# Mutating a minibinder against a CheW-domain protein

The target is a putative type IV pili signal transducer (CheW domain) from Pseudomonadota.

Target sequence: MASRGFVELLRIADMARSRKSGSRGGQKFDWQGIVFEIGGQRLVAPMGQVAEVLSMPEYTSVPLVKPWMLGIANIRGRLLPLTDLSRFLQVPSRLSQMSQCKVMVIDHNNVFSGLLVDQVLGIEQFTQDQYRPEAMEPNSPFAPYNHGKFFKDEQDWYVFMPSLLTQDLQYTDAAI

Starting binder: MELEKMSLEELRELEREVIRKTQKYFKKFLRQGGRLSPGEMKEFERLLKLYKKIKKEIKEKEQ

All structures and binding outcomes here are computer predictions, not measurements.

## 1. What does Q23K+R35Y do to the binder's affinity for the target?

It sharply lowers predicted affinity, so the starting design remains the reference for comparison. There, binder Q23 in helix 1 hydrogen-bonds to the backbone of target P63 and L64, while R35 in the loop meets target N110. The mutant cannot be placed reliably. Lysine may be a poor stand-in for glutamine's neutral amide, though R35Y could also be responsible.

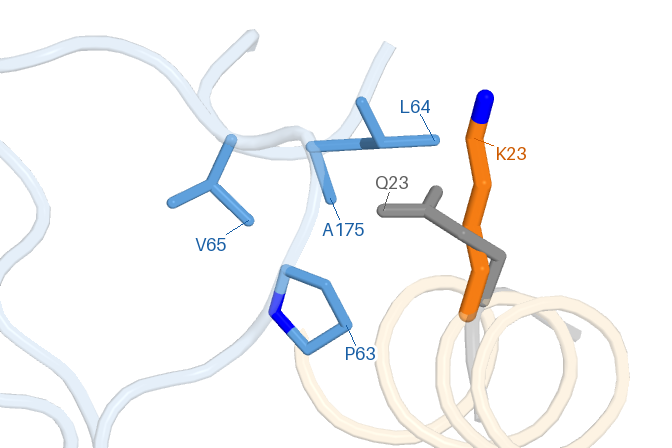
Q23K near target P63, L64 and V65, with the old side chain gray, the new one orange and target residues blue. In every panel, a dashed line is a polar contact in that particular model; the description keeps to bonds found in a majority of the models.

## 2. R35L+K55N: good idea or bad idea for binding?

Bad idea, as modelled binding drops. Binder L35 still touches target N110, and position 55 in helix 2 loses only a faint contact with target S61. Both mutations remove a positive charge, but the contacts offer little explanation.

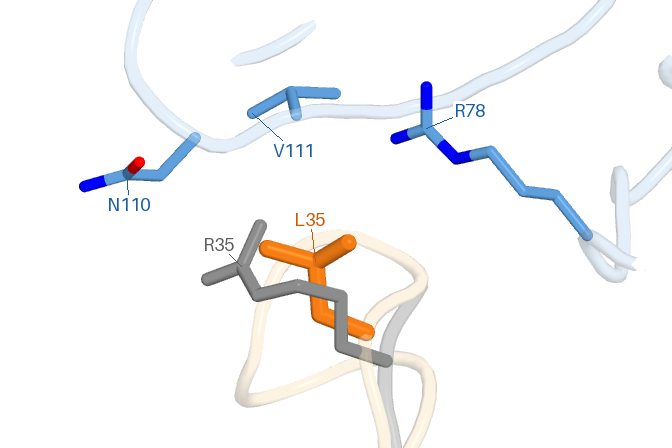
R35L beside target R78, N110 and V111.

## 3. Is binding stronger or weaker with Q23E+K55V?

Much weaker in the prediction, with no dependable bound arrangement. Glutamate resembles the binder's Q23 in shape but cannot donate a hydrogen bond, and it brings charge next to the target's nonpolar P63 and L64. That is a plausible cause, although K55V is not tested separately.

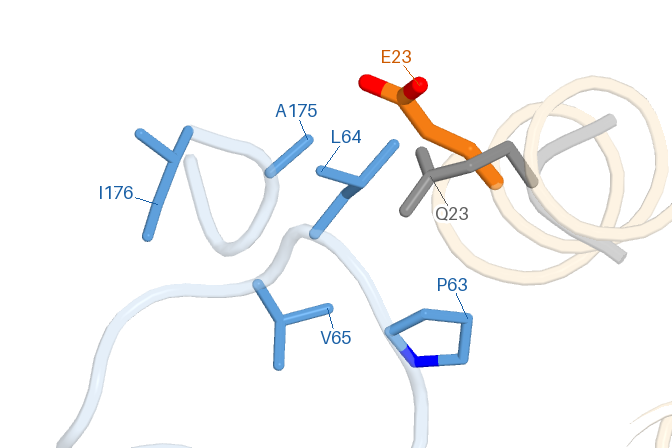
Q23E near target P63, L64 and I176.

## 4. How does R16Q+I19A+F29L affect affinity?

It greatly raises predicted affinity, and this mutant becomes the reference. All three mutations lie in helix 1. Binder position 16 makes no lasting target contact either way, and A19 keeps isoleucine's contacts with target P63 and L64. Binder F29 touched target I72, L79 and P81, whereas leucine touches only L79.

Binder F26 now reaches target I72, binder L30 reaches target P81, and binder R31 gains a backbone hydrogen bond to target N110. In exchange, Q23 loses its bond to target P63, and F26 leaves target A174 and A175. Smaller side chains may let the helix settle better, but no single mutation can be credited.

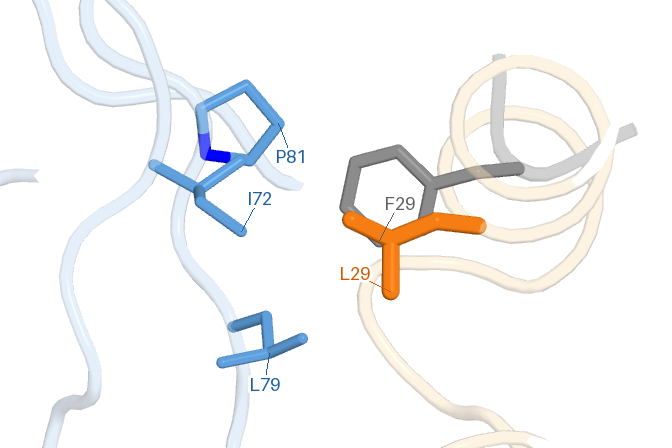
F29L among target I72, L79 and P81.

## 5. Is R31Y+G34Y+M41W a good idea for binding?

No, computed binding falls steeply. Binder Y31 trades the bond to target N110 for bonds to target T172, D173 and A174, and W41 keeps methionine's contact with target L79. The binder's loop, however, loses backbone hydrogen bonds from G33 to target R78 and from G34 to target L79. Glycine allows backbone shapes that tyrosine resists, which may explain the loss.

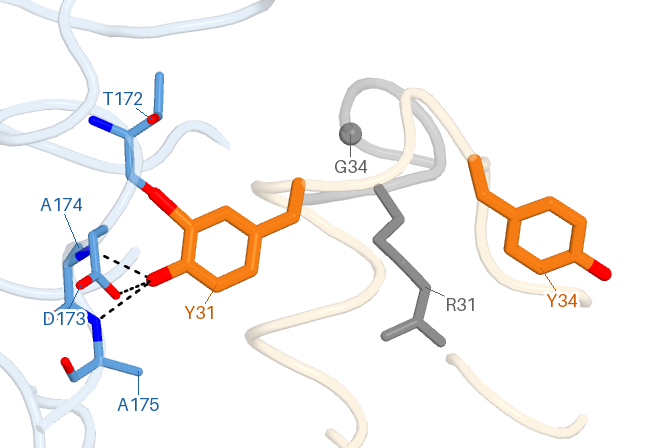
R31Y and G34Y near target T172, D173 and A174, with the old binder overlaid on the new pose.

## 6. Stronger or weaker: which describes binding with M41Q+Y51H?

Neither; it is predicted to be about equal, and the reference stays. In helix 2, binder Q41 still touches target L79 and adds a hydrogen bond to the backbone of target G77, while H51 takes over tyrosine's contact with target P63. Losing the bonding of binder G34 to target L79, and the contact of binder R35 with target R78, may offset the gain.

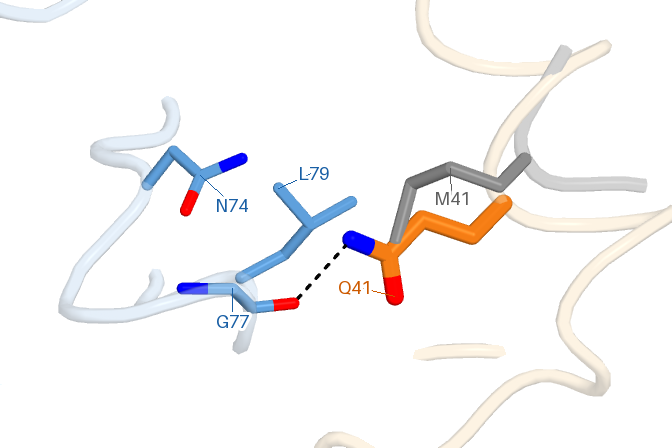
M41Q beside target N74, G77 and L79.

## 7. What does R31Y+Y51N do to affinity?

It lowers predicted affinity a great deal. Binder Y31 keeps the backbone bond to target N110, and N51 still touches target P63, so the contacts leave the drop unexplained. Rings often sit well against proline, and asparagine lacks one, but R31Y also appeared in mutant 5 and may contribute.

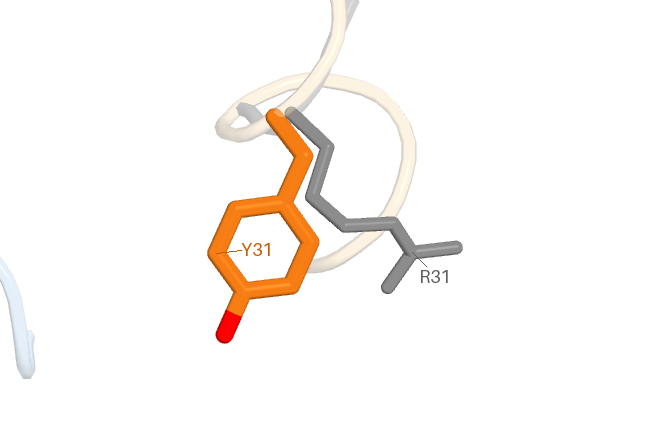
R31Y, with no target residue close enough to draw.

## 8. T22W+L30F: good or bad for binding?

Bad, with a large drop in modelled binding. Both larger helix 1 residues reach more of the target: W22 adds V62 to P63, and F30 adds M69, Y171 and T172 to P81. Yet binder F26 leaves target V62, and binder R31 and G34 lose their bonds to target N110 and L79, although R31 and G33 form new ones. The extra bulk may disturb how the helix sits.

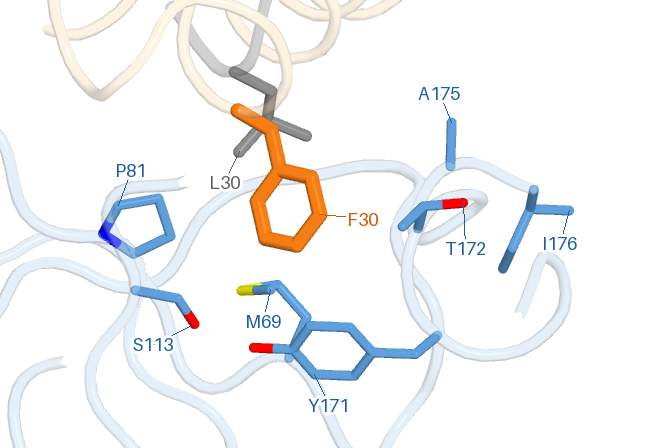
L30F among target M69, P81, Y171 and T172.

## 9. Does F26L+G34Y bind more strongly or more weakly?

Far more weakly, the model predicts. Binder F26 spans a hydrophobic patch of target V62, V65, M69, I72 and P81, whereas leucine reaches only V62 and M69. The binder shifts, and its bonds from positions 31, 33 and 34 to target N110, R78 and L79 disappear. Binder E45 gains a bond to target N74, apparently too little to compensate for an underfilled patch and an altered loop.

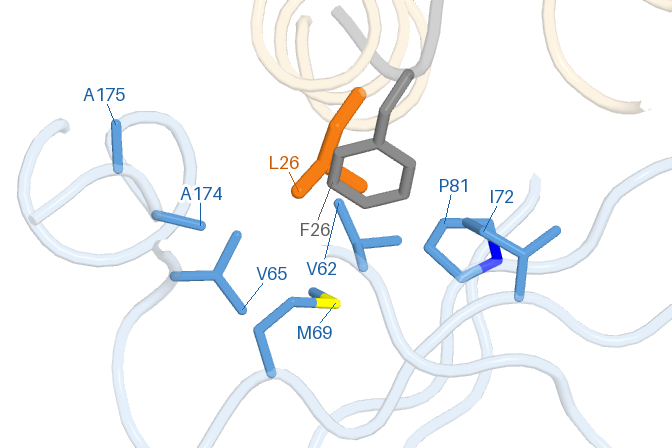
F26L among target V62, V65, M69, I72 and P81.

## 10. What happens to affinity with Q23V+L29F+L48F?

Predicted affinity falls sharply. Binder V23 touches target P63 and L64, but its side chain cannot hydrogen-bond. Binder F29 regains target P81, and F48 in helix 2 meets target T60 and V62 just as leucine did. The backbone bonds to target N110, R78 and L79 vanish, with binder G33 bonding to target F112 instead, as in the starting design. Restoring F29 may favor that earlier arrangement.

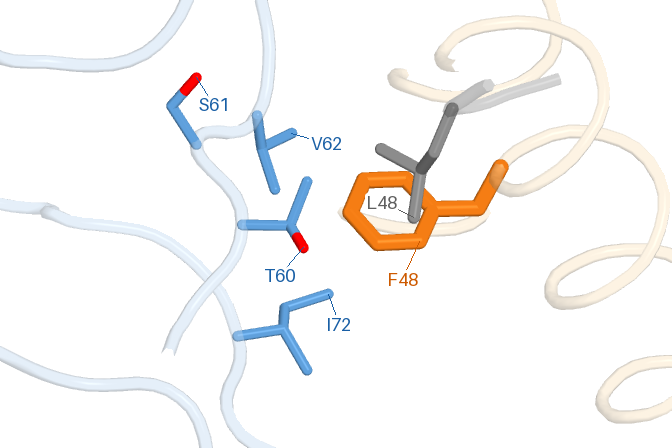
L48F beside target T60, V62 and I72.

## 11. Is Q23Y+R31N+L48K a good move for binding?

No, predicted binding is far poorer, and the model finds no convincing placement. The mutant replaces binder Q23, which bonds to target L64, and R31, whose backbone bonds to target N110. It also swaps binder L48, which lies against target T60 and V62, for a charged lysine that probably suits this largely nonpolar spot poorly.

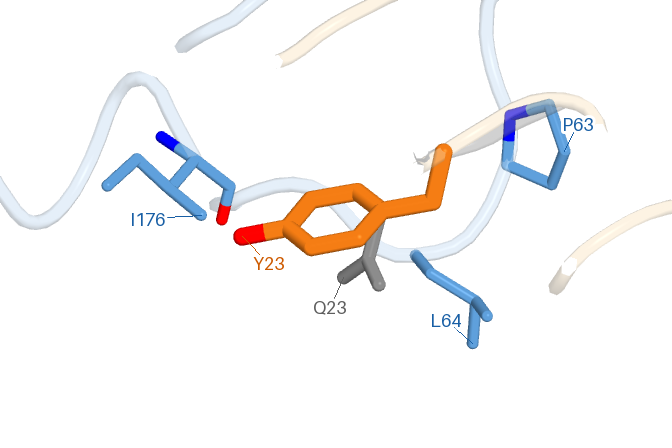
Q23Y near target P63, L64 and I176, with the mutant overlaid on the reference pose.

## 12. Is binding stronger or weaker with A19L+Q32M?

Neither; computed binding is about equal, so the reference is unchanged. Binder L19 touches target P63 and L64 as alanine does, and position 32 loses only a glancing contact with target N110. Position 19 seems to accept both small and larger aliphatic residues, which hints that I19A is not the main source of mutant 4's gain.

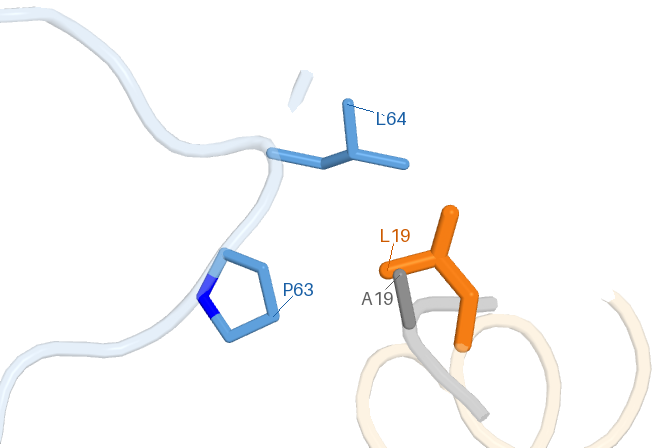
A19L beside target P63 and L64.

## 13. What does G33W+G34Y do to affinity?

It lowers predicted affinity steeply. The binder's two loop glycines bond through their backbones to target R78 and L79, and neither aromatic replacement makes lasting contact. Binder R31 also loses target N110, and binder R35 loses target R78. The loop probably needs glycine's flexibility and small size to approach this target strand.

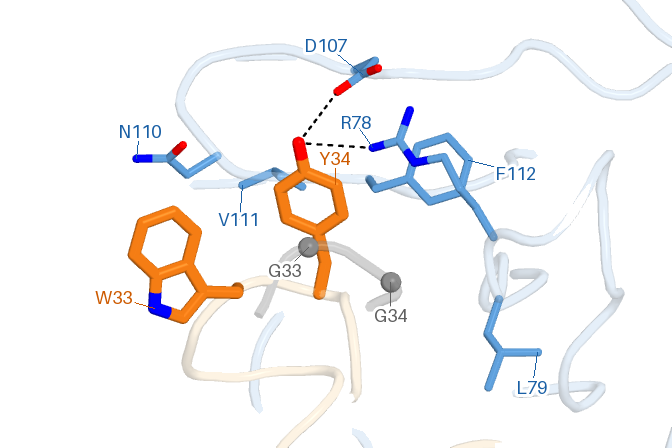
G33W and G34Y near target R78, L79 and N110.

## 14. R20Y+Q23Y+L29F: good idea or bad idea?

Bad idea, since modelled binding drops a long way. Binder position 20 only grazes target L64 before and after, while Y23 touches L64 without glutamine's hydrogen bond. As in mutant 10, F29 reaches target P81 and the bonds to target N110 and R78 disappear. Both mutants also replace Q23, so the two effects cannot be separated.

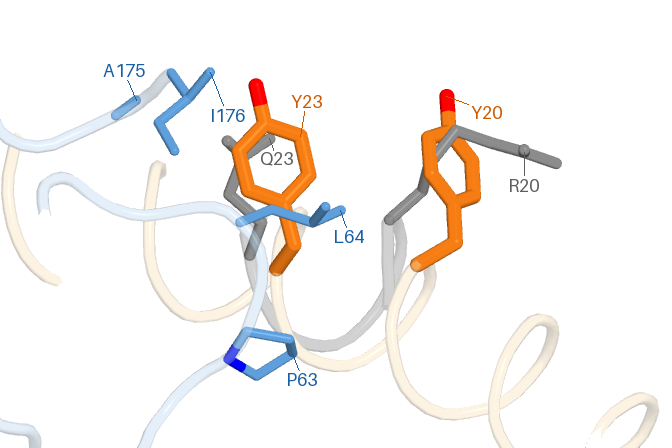
R20Y and Q23Y near target P63, L64 and A175.

## 15. Stronger or weaker: how does F26Y+K27F bind?

Much weaker, by prediction. Binder Y26 keeps all of phenylalanine's partners, and F27 adds target V65, A174 and A175 where lysine had no stable contact. The contacts alone do not explain the result. One possibility is that burying tyrosine's hydroxyl in a hydrophobic patch is costly.

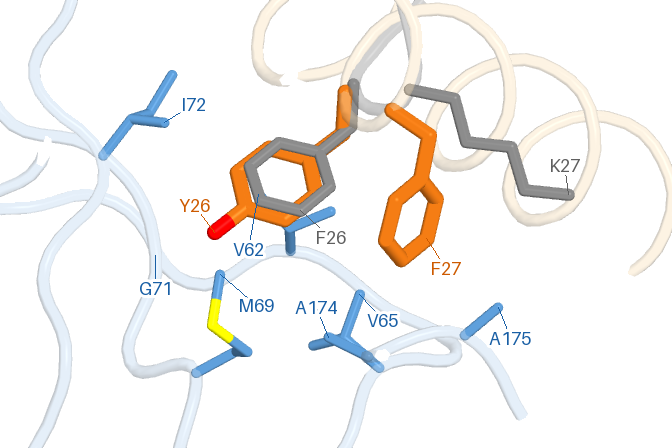
F26Y and K27F near target V62, V65, M69, I72 and A175.

## 16. How does R31K+G33D+L48F change affinity?

It greatly lowers predicted affinity and leaves the binder's position uncertain. R31K preserves charge, but G33D removes the glycine that bonds to target R78, and L48F adds bulk against target T60 and V62. Either could disrupt the fit, as both positions also change in earlier weak mutants.

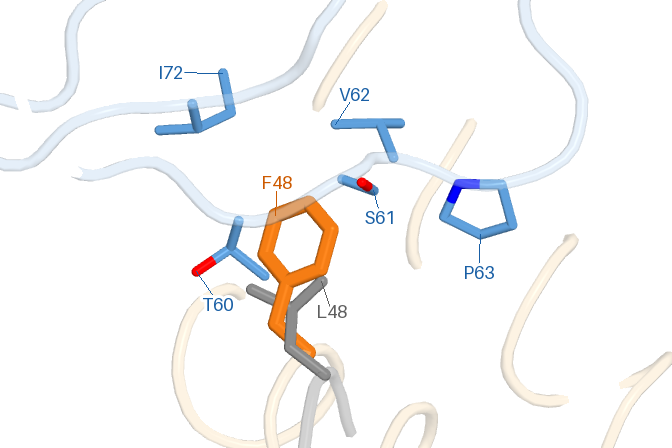
L48F near target T60, V62 and I72.

## 17. Is T22A+Y51H good or bad for binding?

Good: predicted affinity rises, and this mutant becomes the reference. Binder A22 and H51 both keep their predecessors' contact with target P63, so no new contact explains the gain. Alanine favors a helix more than threonine does, and Y51H was part of the neutral mutant 6. That points tentatively to T22A, though neither mutation is tested alone.

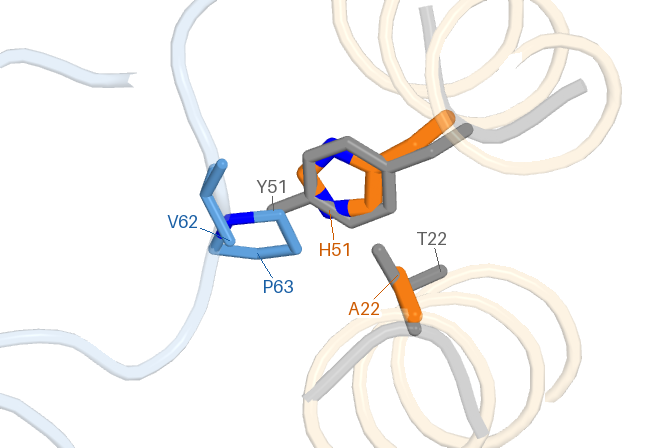
T22A and Y51H beside target V62 and P63.

## 18. Does A22P+R35K+H51S make binding stronger or weaker?

Far weaker in the model. Binder P22 still touches target P63, but S51 scarcely reaches it, and K35 only brushes target R78, which arginine lay against despite their like charges. Binder Q23 loses its contact with target L64 and its bond to target I176, and binder F26 leaves target P81. Proline probably distorts helix 1, displacing these neighbors.

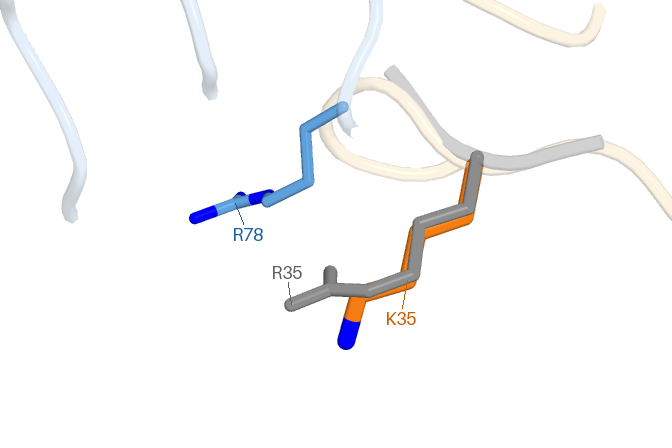
R35K beside target R78.

## What does this target want from a binder?

The best design is mutant 17, which carries R16Q+I19A+T22A+F29L+Y51H and is predicted to bind far better than the start, with a confidently modelled interface.

Final binder: MELEKMSLEELRELEQEVARKAQKYFKKLLRQGGRLSPGEMKEFERLLKLHKKIKKEIKEKEQ

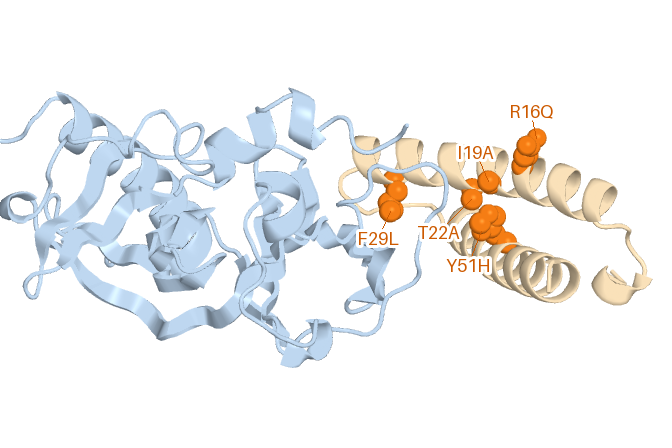
The final complex, with the target pale blue, the binder pale orange and side chains that differ from the start as orange spheres.

Because the mutations come in groups, preferences at single positions are inferences. The predictions favor phenylalanine at binder position 26, filling the patch of target V62, V65, M69, I72 and P81. Around it they favor leucines at 29, 30 and 48, with binder M41 and F44 joining L29 against target L79.

Near target P63 and L64, they favor alanine at binder position 22, a ring such as histidine or tyrosine at 51, and an aliphatic residue at 19. Glutamine is preferred at 23, where it finally bonds to the backbone of target L64 and I176. Binder R31, G33 and G34 are best retained for their backbone bonds to target N110, R78 and L79, as is R35.

The predictions argue against replacing Q23 or the loop glycines, putting charge at 48 or proline in helix 1, and adding large aromatics simply to touch more of the target.